The binder covers a patch of strands and neighbouring loops on a DUF6916 domain-containing protein from Gammaproteobacteria. This surface mixes nonpolar side chains with polar and charged ones, and two helices of the 75-residue minibinder lie against it.

Target sequence: MYPMPSYALLSEAVGQSFHLWLSPEQVLPVELLGVEEGIAMTPRHHCYHAHFVLPPQCSLPQDVYRLGPPGEEGWALLLTPGQPVEDGRHVLQAVFHTDRPA

Starting binder: MSELEKRDLLEQVDALIYIIELLLSIKDRKSRPYLAGWRIGRNIIIFIRYLVREGVIERRLGEERIARVKELLNR

The two are predicted to dock like this:
């Protein structure tokens, strides 16, 4: 139901495969490489970002994509290309800056 | 796209703008992270305009964010 993944959900899913919808009919498998905390604007905020690696020879532009665990509806995420991994595979990043849970 | 998803996408746009601000605050303006901040900052302006045209972001909210990014790029 919630429109964005939590830091806890993503942290527990590092190394797992996610489905990125290229269209209603085409899914691209991506791997969650890691989730890292960033510097929040205030102590009452939480900044974190997730890195998804694309299959070899795939690249995608910055856009809003539907992404989630296989078989699930997933989330609408703004994904931004980042630095490729050492073997040349491209990376998309999602950045979150939300209120901290109470 | 539901209204809840639109709200959360706007929050993600704001998160990215905050990251752009951090990258552009780097002193070494030839560094890879600084140059990435420039590239992402210019691209997000175009993308915000697209989201406004698609009705994902209200025009006034989009224009405010574009103005903020332009300010960051001109520092």
């Amino acid at each position: 139901m919630y429109p964005m993944p939590s830091y806890a959900l993503l942290s527990e899913a590092v190394g797992q495969s996610f489905h990125l919808w290229l269209s209603p009919e085409q899914v691209l498998p991506v791997e969650l490489l890691g989730v890292e905390e960033g510097i929040a604007m205030t102590p009452r905020h939480h900044c974190y970002h997730a890195h998804f690696v694309l299959p070899p020879q795939c690249s995608l532009p910055q856009d809003v994509y539907r992404l989630g665990p296989p078989g699930e509806e997933g989330w609408a995420l703004l994904l931004t290309p980042g630095q490729p991994v050492e073997d040349g595979r491209h990376v998309l990043q999602a950045v979150f800056h939300t209120d901290r849970p109470a | 796209m539901s209204e809840l998803e639109k709200r959360d996408l706007l929050e993600q746009v704001d998160a990215l703008i905050y990251i752009i601000e951090l990258l552009l605050s780097i002193k070494d303006r030839k560094s890879r992270p600084y140059l990435a901040g420039w590239r992402i900052g210019r691209n997000i302006i175009i993308f915000i305009r697209y989201l406004v045209r698609e009705g994902v972001i209200e025009r006034r909210l989009g224009e405010e964010r574009i103005a903020r990014v332009k300010e960051l790029l001109n520092r």

All structures and outcomes here are model-based predictions, untested by experiment. Each candidate is built from, and compared with, the reference: the best design so far, initially the starting binder. Target residues are labelled as such, and all others belong to the binder.

Q12, in helix 1, rests against target M4 and L77 and hydrogen-bonds to the backbone of target A76 and L78. Does binding rise after replacing Q with I at position 12?

Result: No, predicted binding falls sharply, and no reliable bound arrangement emerges. Isoleucine's side chain cannot form those hydrogen bonds, which probably anchor the helix.

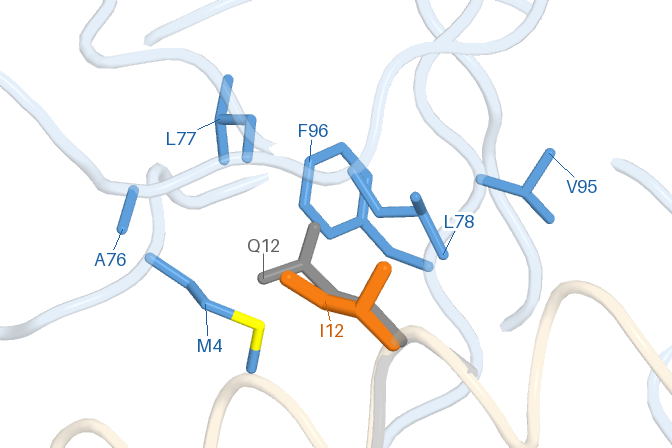
Q to I at position 12, overlaid on the reference pose, with the old side chain gray, the new one orange, and target M4, A76, L77 and L78 blue. Each close-up shows one of several predicted models, with close polar atoms joined by dashes; the text goes by what most predictions agree on, which may be fewer bonds.

F47, in helix 2, lies against target D63, V64 and L78. Is F to V at position 47 likely to strengthen binding?

Result: Yes, a large gain is predicted, and this becomes the reference. V47 only grazes that patch, while L51 gains contact with target V64. Although helix 1 loses some contacts, the smaller side chain may let helix 2 settle better.

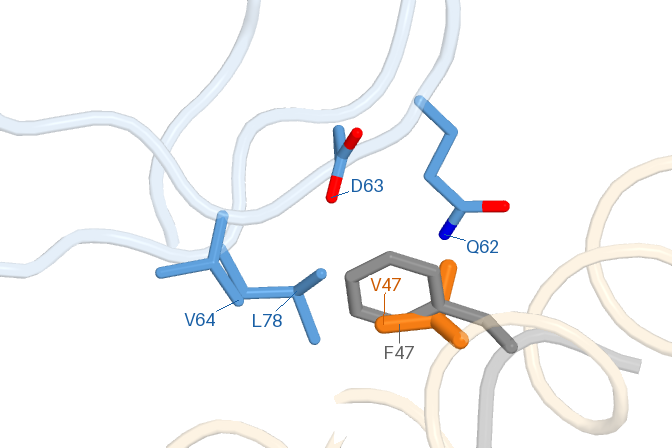
F to V at position 47, beside target Q62, D63, V64 and L78.

Y50, in helix 2, has no lasting target contact. What does Y to K at position 50 do to binding?

Result: It strengthens predicted binding and is carried forward. K50 forms a salt bridge with target D63, the likely source of the gain, and V47 now sits against target Q62.

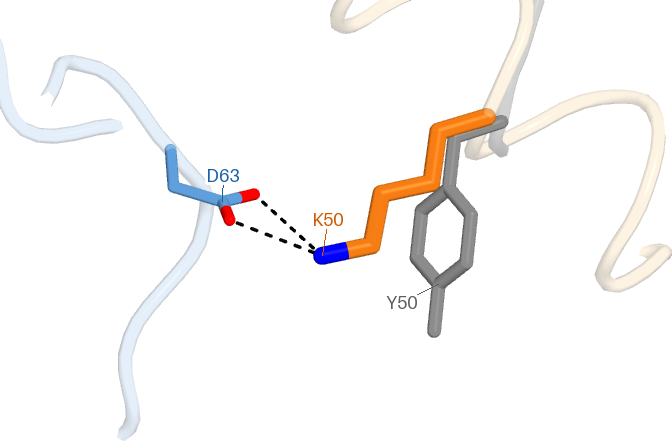
Y to K at position 50, with target D63.

I44, in helix 2, brushes target Q62 and L78. Does I to L at position 44 hurt or help binding?

Result: Neither, by prediction, so I44 stays. Leucine makes the same light contacts, plausibly because its size and chemistry are so similar.

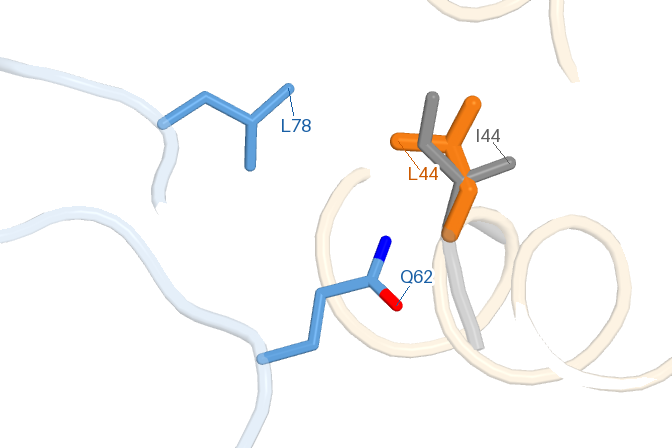
I to L at position 44, near target Q62 and L78.

E5, in helix 1, forms a salt bridge with target R66. Does binding rise after E to K at position 5?

Result: No, computed binding falls steeply. K5 finds no steady partner. Reversing the charge removes the bridge and probably adds repulsion from the target's arginine.

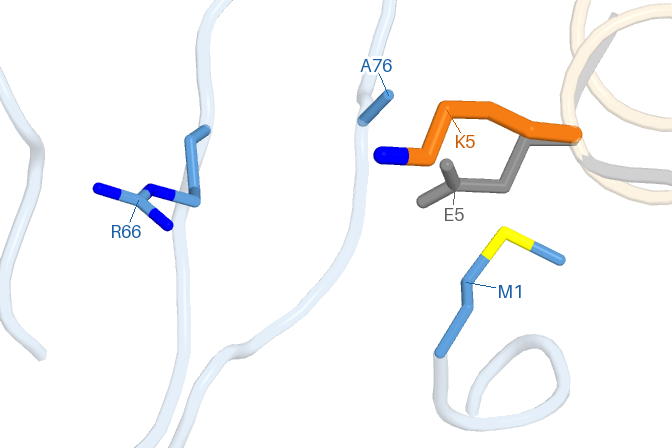
E to K at position 5, with target M1, R66 and A76.

Y18, in helix 1, leans on target loop residues I39 and M41. Is Y to V at position 18 likely to strengthen binding?

Result: No, it is probably neutral, and Y18 stays. Valine retains contact with target M41, suggesting that a smaller, branched nonpolar group suffices in this design.

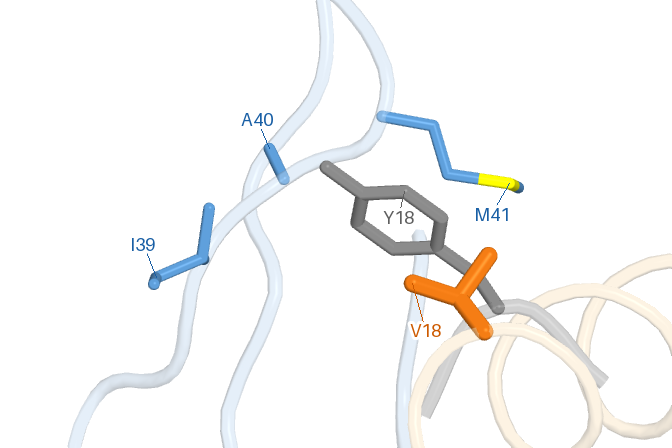
Y to V at position 18, beside target I39, A40 and M41.

L51, in helix 2, contacts target V64. What does L to M at position 51 do to binding?

Result: Nothing notable; modelled binding holds steady and L51 stays. Methionine covers the same valine, apparently an equivalent nonpolar fit, while L9 picks up target L77.

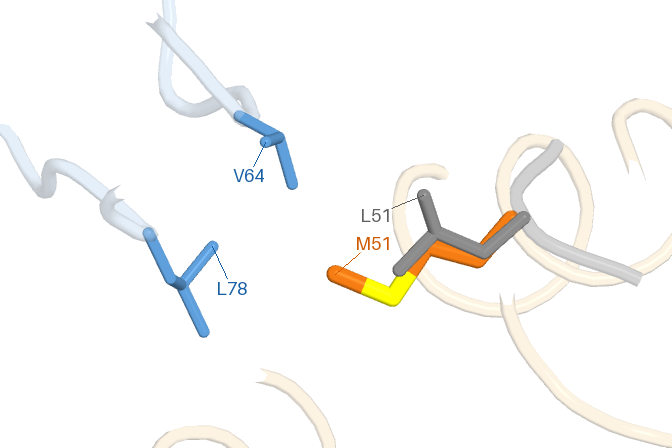
L to M at position 51, with target V64 and L78.

In helix 1, L4 touches target Y2, and I19 touches target H49 and V95. K50 pairs with target D63. Together, do L to Q at position 4, I to E at position 19 and K to H at position 50 hurt or help binding?

Result: They help predicted binding, and all three enter the reference. E19 hydrogen-bonds to target H49 and still touches target V95, while Q4 and H50 have no steady partners. Q12, Y18 and L22 gain contacts with target M4, H97 and I39, respectively. The new hydrogen bond and packing may outweigh the lost salt bridge, but no single replacement can be credited.

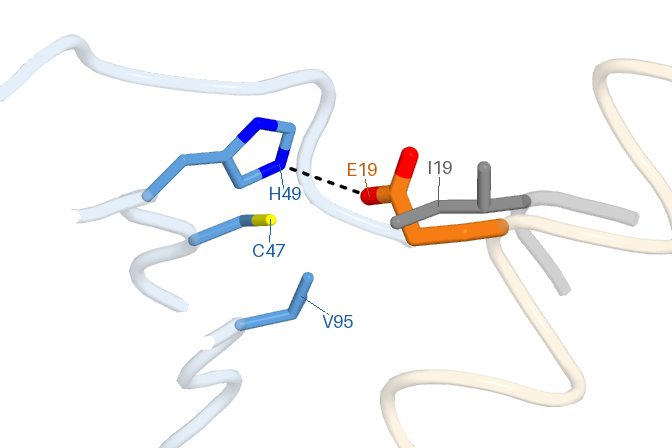
I to E at position 19, near target C47, H49 and V95.

Along helix 1, D8 contacts target M4, E11 skims target H97 and T98, and Y18 meets target M41 and H97. Does binding rise after D to G at position 8, E to D at position 11 and Y to L at position 18?

Result: No, it is predicted to fall greatly. G8 and D11 make only faint contacts, and L18 keeps target H97 but loses target M41. Glycine and aspartate also tend to destabilize helices, so both packing and helix stability may suffer.

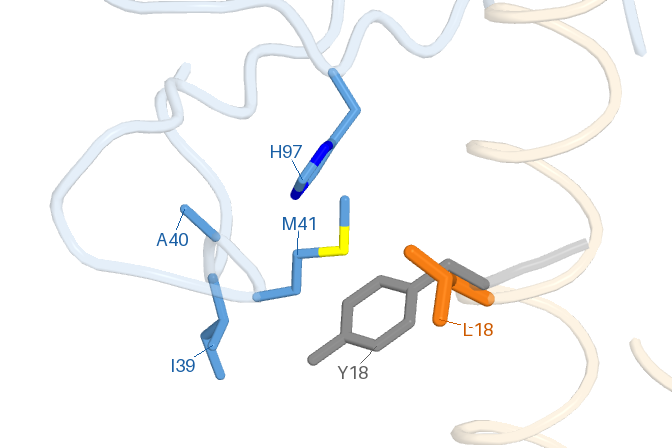
Y to L at position 18, with target I39, M41 and H97.

E5 pairs with target R66, though it lies near the like-charged target E73. In helix 2, N43 touches target Q62 and L51 touches target V64. Are E to Y at position 5, N to H at position 43 and L to V at position 51 likely to strengthen binding?

Result: No, they probably weaken it severely. Y5 has no stable contact, and H43 and V51 scarcely reach their partners. Losing the salt bridge is a plausible cause, though looser packing may contribute.

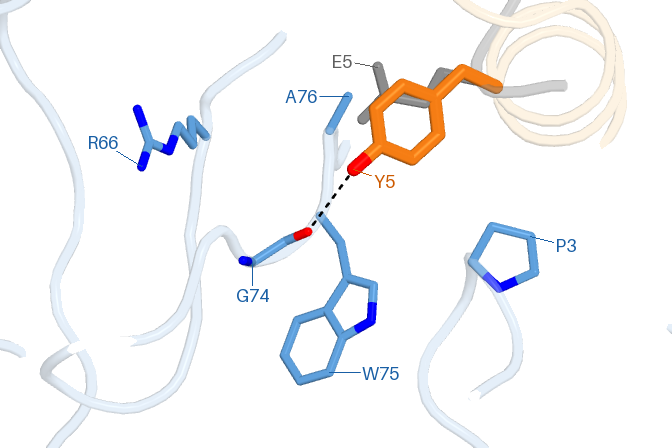
E to Y at position 5, near target P3, R66 and A76.

A15, in helix 1, faces target V95 and H97. In helix 2, R39 has no steady contact and L51 meets target V64. What do A to L at position 15, R to V at position 39 and L to F at position 51 do to binding?

Result: They greatly weaken computed binding. L15 adds target M41, F51 keeps target V64 and V39 stays unengaged, but Q12 loses target M4 and Y18 trades target H97 for target I39. Extra bulk may shift the helices, although the individual effects are unresolved.

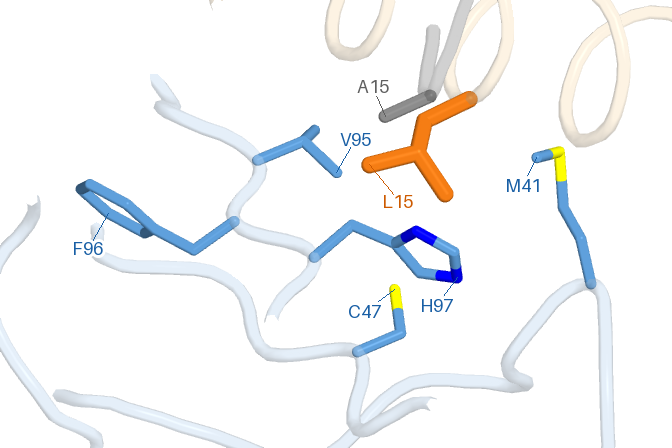
A to L at position 15, with target M41, V95 and H97.

Y18 sits against target M41 and H97. Does Y to A at position 18 hurt or help binding?

Result: It hurts predicted binding. A18 keeps only target M41, and Q12, E19 and L22 lose packing as well. Valine is tolerated in an earlier reference, so alanine may simply be too small to support this region.

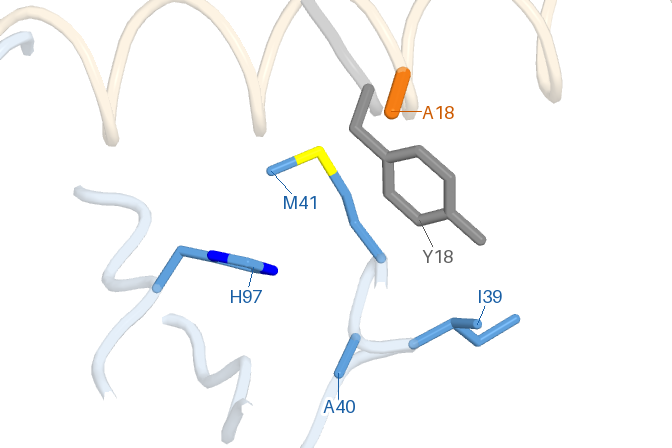
Y to A at position 18, beside target I39, M41 and H97.

Q12 bonds to the backbone of target A76 and L78, A15 meets target V95 and H97, and I40, in helix 2, touches target T80. Does binding rise after Q to D at position 12, A to M at position 15 and I to L at position 40?

Result: No, modelled binding drops sharply, and the binder cannot be placed reliably. Aspartate is shorter than glutamine and lacks its hydrogen-bond donor, while methionine may crowd position 15, but neither explanation is isolated here.

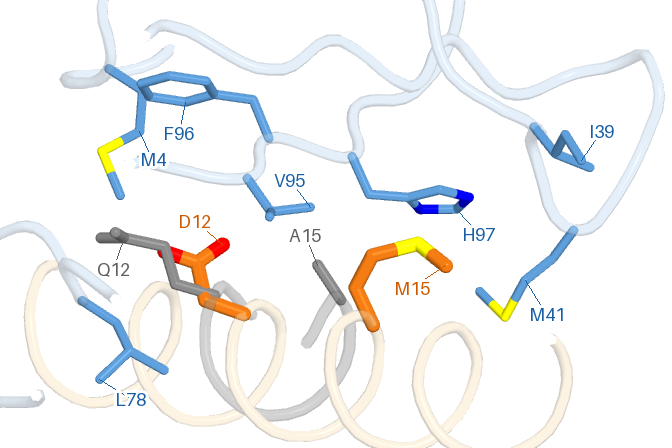
A to M at position 15 and Q to D at position 12, with target M4, L78, V95 and H97.

I40 rests on target T80. Is I to F at position 40 likely to strengthen binding?

Result: No, it probably weakens it. F40 still meets target T80, and I44 gains a backbone hydrogen bond to target Q62, so the contacts do not explain the decline.

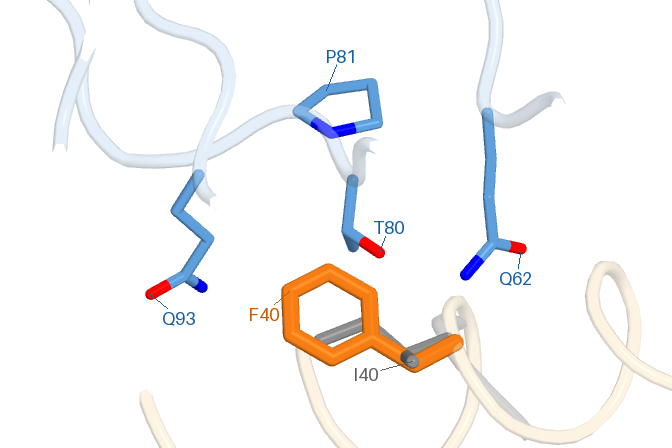
I to F at position 40, near target Q62, T80, P81 and Q93.

Loop residue R29 and helix 2 residue H50 lack steady target contacts, while I44 grazes target Q62 and L78. What do R to K at position 29, I to Q at position 44 and H to K at position 50 do to binding?

Result: They weaken predicted binding drastically, leaving no dependable pose. Since K50 is favorable in an earlier design, a polar glutamine beside target L78 is a reasonable but unproven suspect.

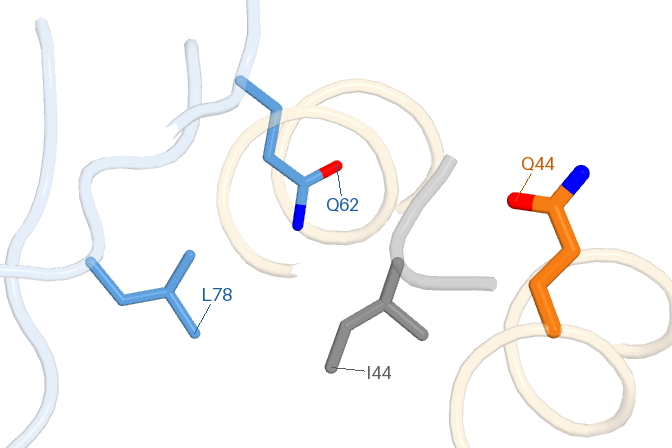
I to Q at position 44, overlaid on the reference pose, with target Q62 and L78.

E5 bridges to target R66, Y18 contacts target M41 and H97, and R32, in helix 2, brushes target Q83. Do E to M at position 5, Y to S at position 18 and R to G at position 32 hurt or help binding?

Result: They are expected to hurt it badly. M5 merely skims target A76, S18 retains only target M41, and G32 has no steady contact. The missing salt bridge and reduced packing probably both matter.

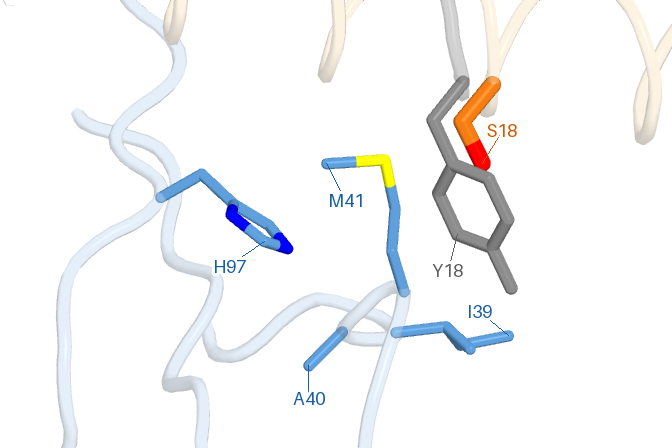
Y to S at position 18, with target I39, M41 and H97.

L16, in helix 1, lies against target L78. Does binding rise after L to F at position 16?

Result: No, computed binding falls, even though F16 keeps that contact and adds target T80, Q93, A94 and V95. The contacts alone do not account for this, but the ring may be too bulky for a comfortable fit.

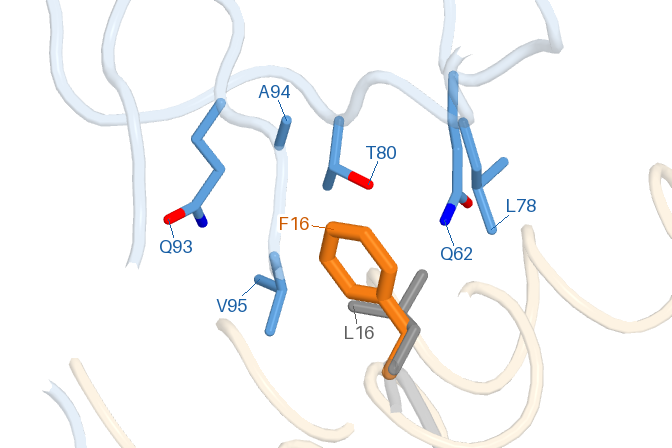
L to F at position 16, among target L78, T80, Q93, A94 and V95.

L9, in helix 1, touches target V64 and A76. Is L to V at position 9 likely to strengthen binding?

Result: No, it is probably neutral, and L9 stays. V9 keeps target V64 but loses target A76, suggesting that the latter contact is dispensable.

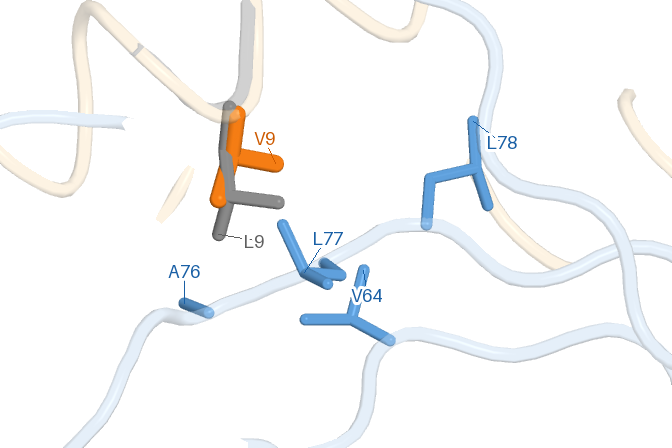
L to V at position 9, with target V64, A76, L77 and L78.

The best design overall combines L to Q at position 4, I to E at position 19, F to V at position 47 and Y to H at position 50. It is predicted to bind far better than the start, with a confidently modelled interface.

Final binder: MSEQEKRDLLEQVDALIYEIELLLSIKDRKSRPYLAGWRIGRNIIIVIRHLVREGVIERRLGEERIARVKELLNR

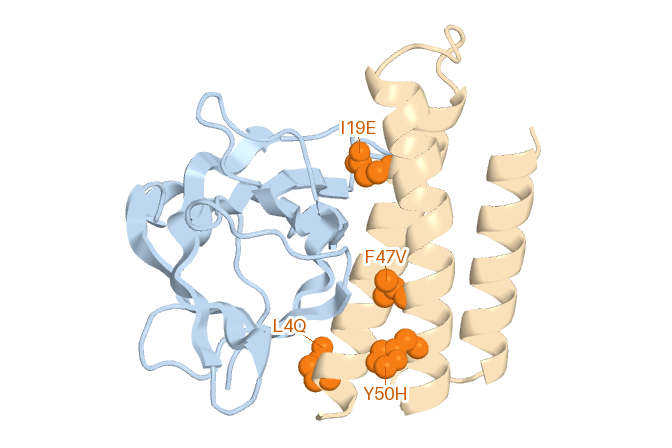
The final complex, with the target pale blue, the binder pale orange and side chains that differ from the start as orange spheres.

For this target, the predictions favor polar anchors along helix 1: glutamine at position 12 to hydrogen-bond with the backbone of target A76 and L78, and glutamate at position 5 to pair with target R66. Glutamate at position 19 appears to suit target H49, though that evidence comes from a combined replacement. On helix 2, lysine at position 50 can usefully pair with target D63, but the best design does without it.

Around these anchors, the predictions favor nonpolar side chains of fitting size: valine at position 47, leucine at 16, isoleucine at 40, probably alanine at 15, and something larger than alanine at 18, such as tyrosine or valine. Positions 9, 44 and 51 each tolerate a similar nonpolar residue. The predictions argue against removing the hydrogen bonds at position 12, reversing the charge at 5, or placing phenylalanine at 16, 40 or 47, even where it touches more of the target.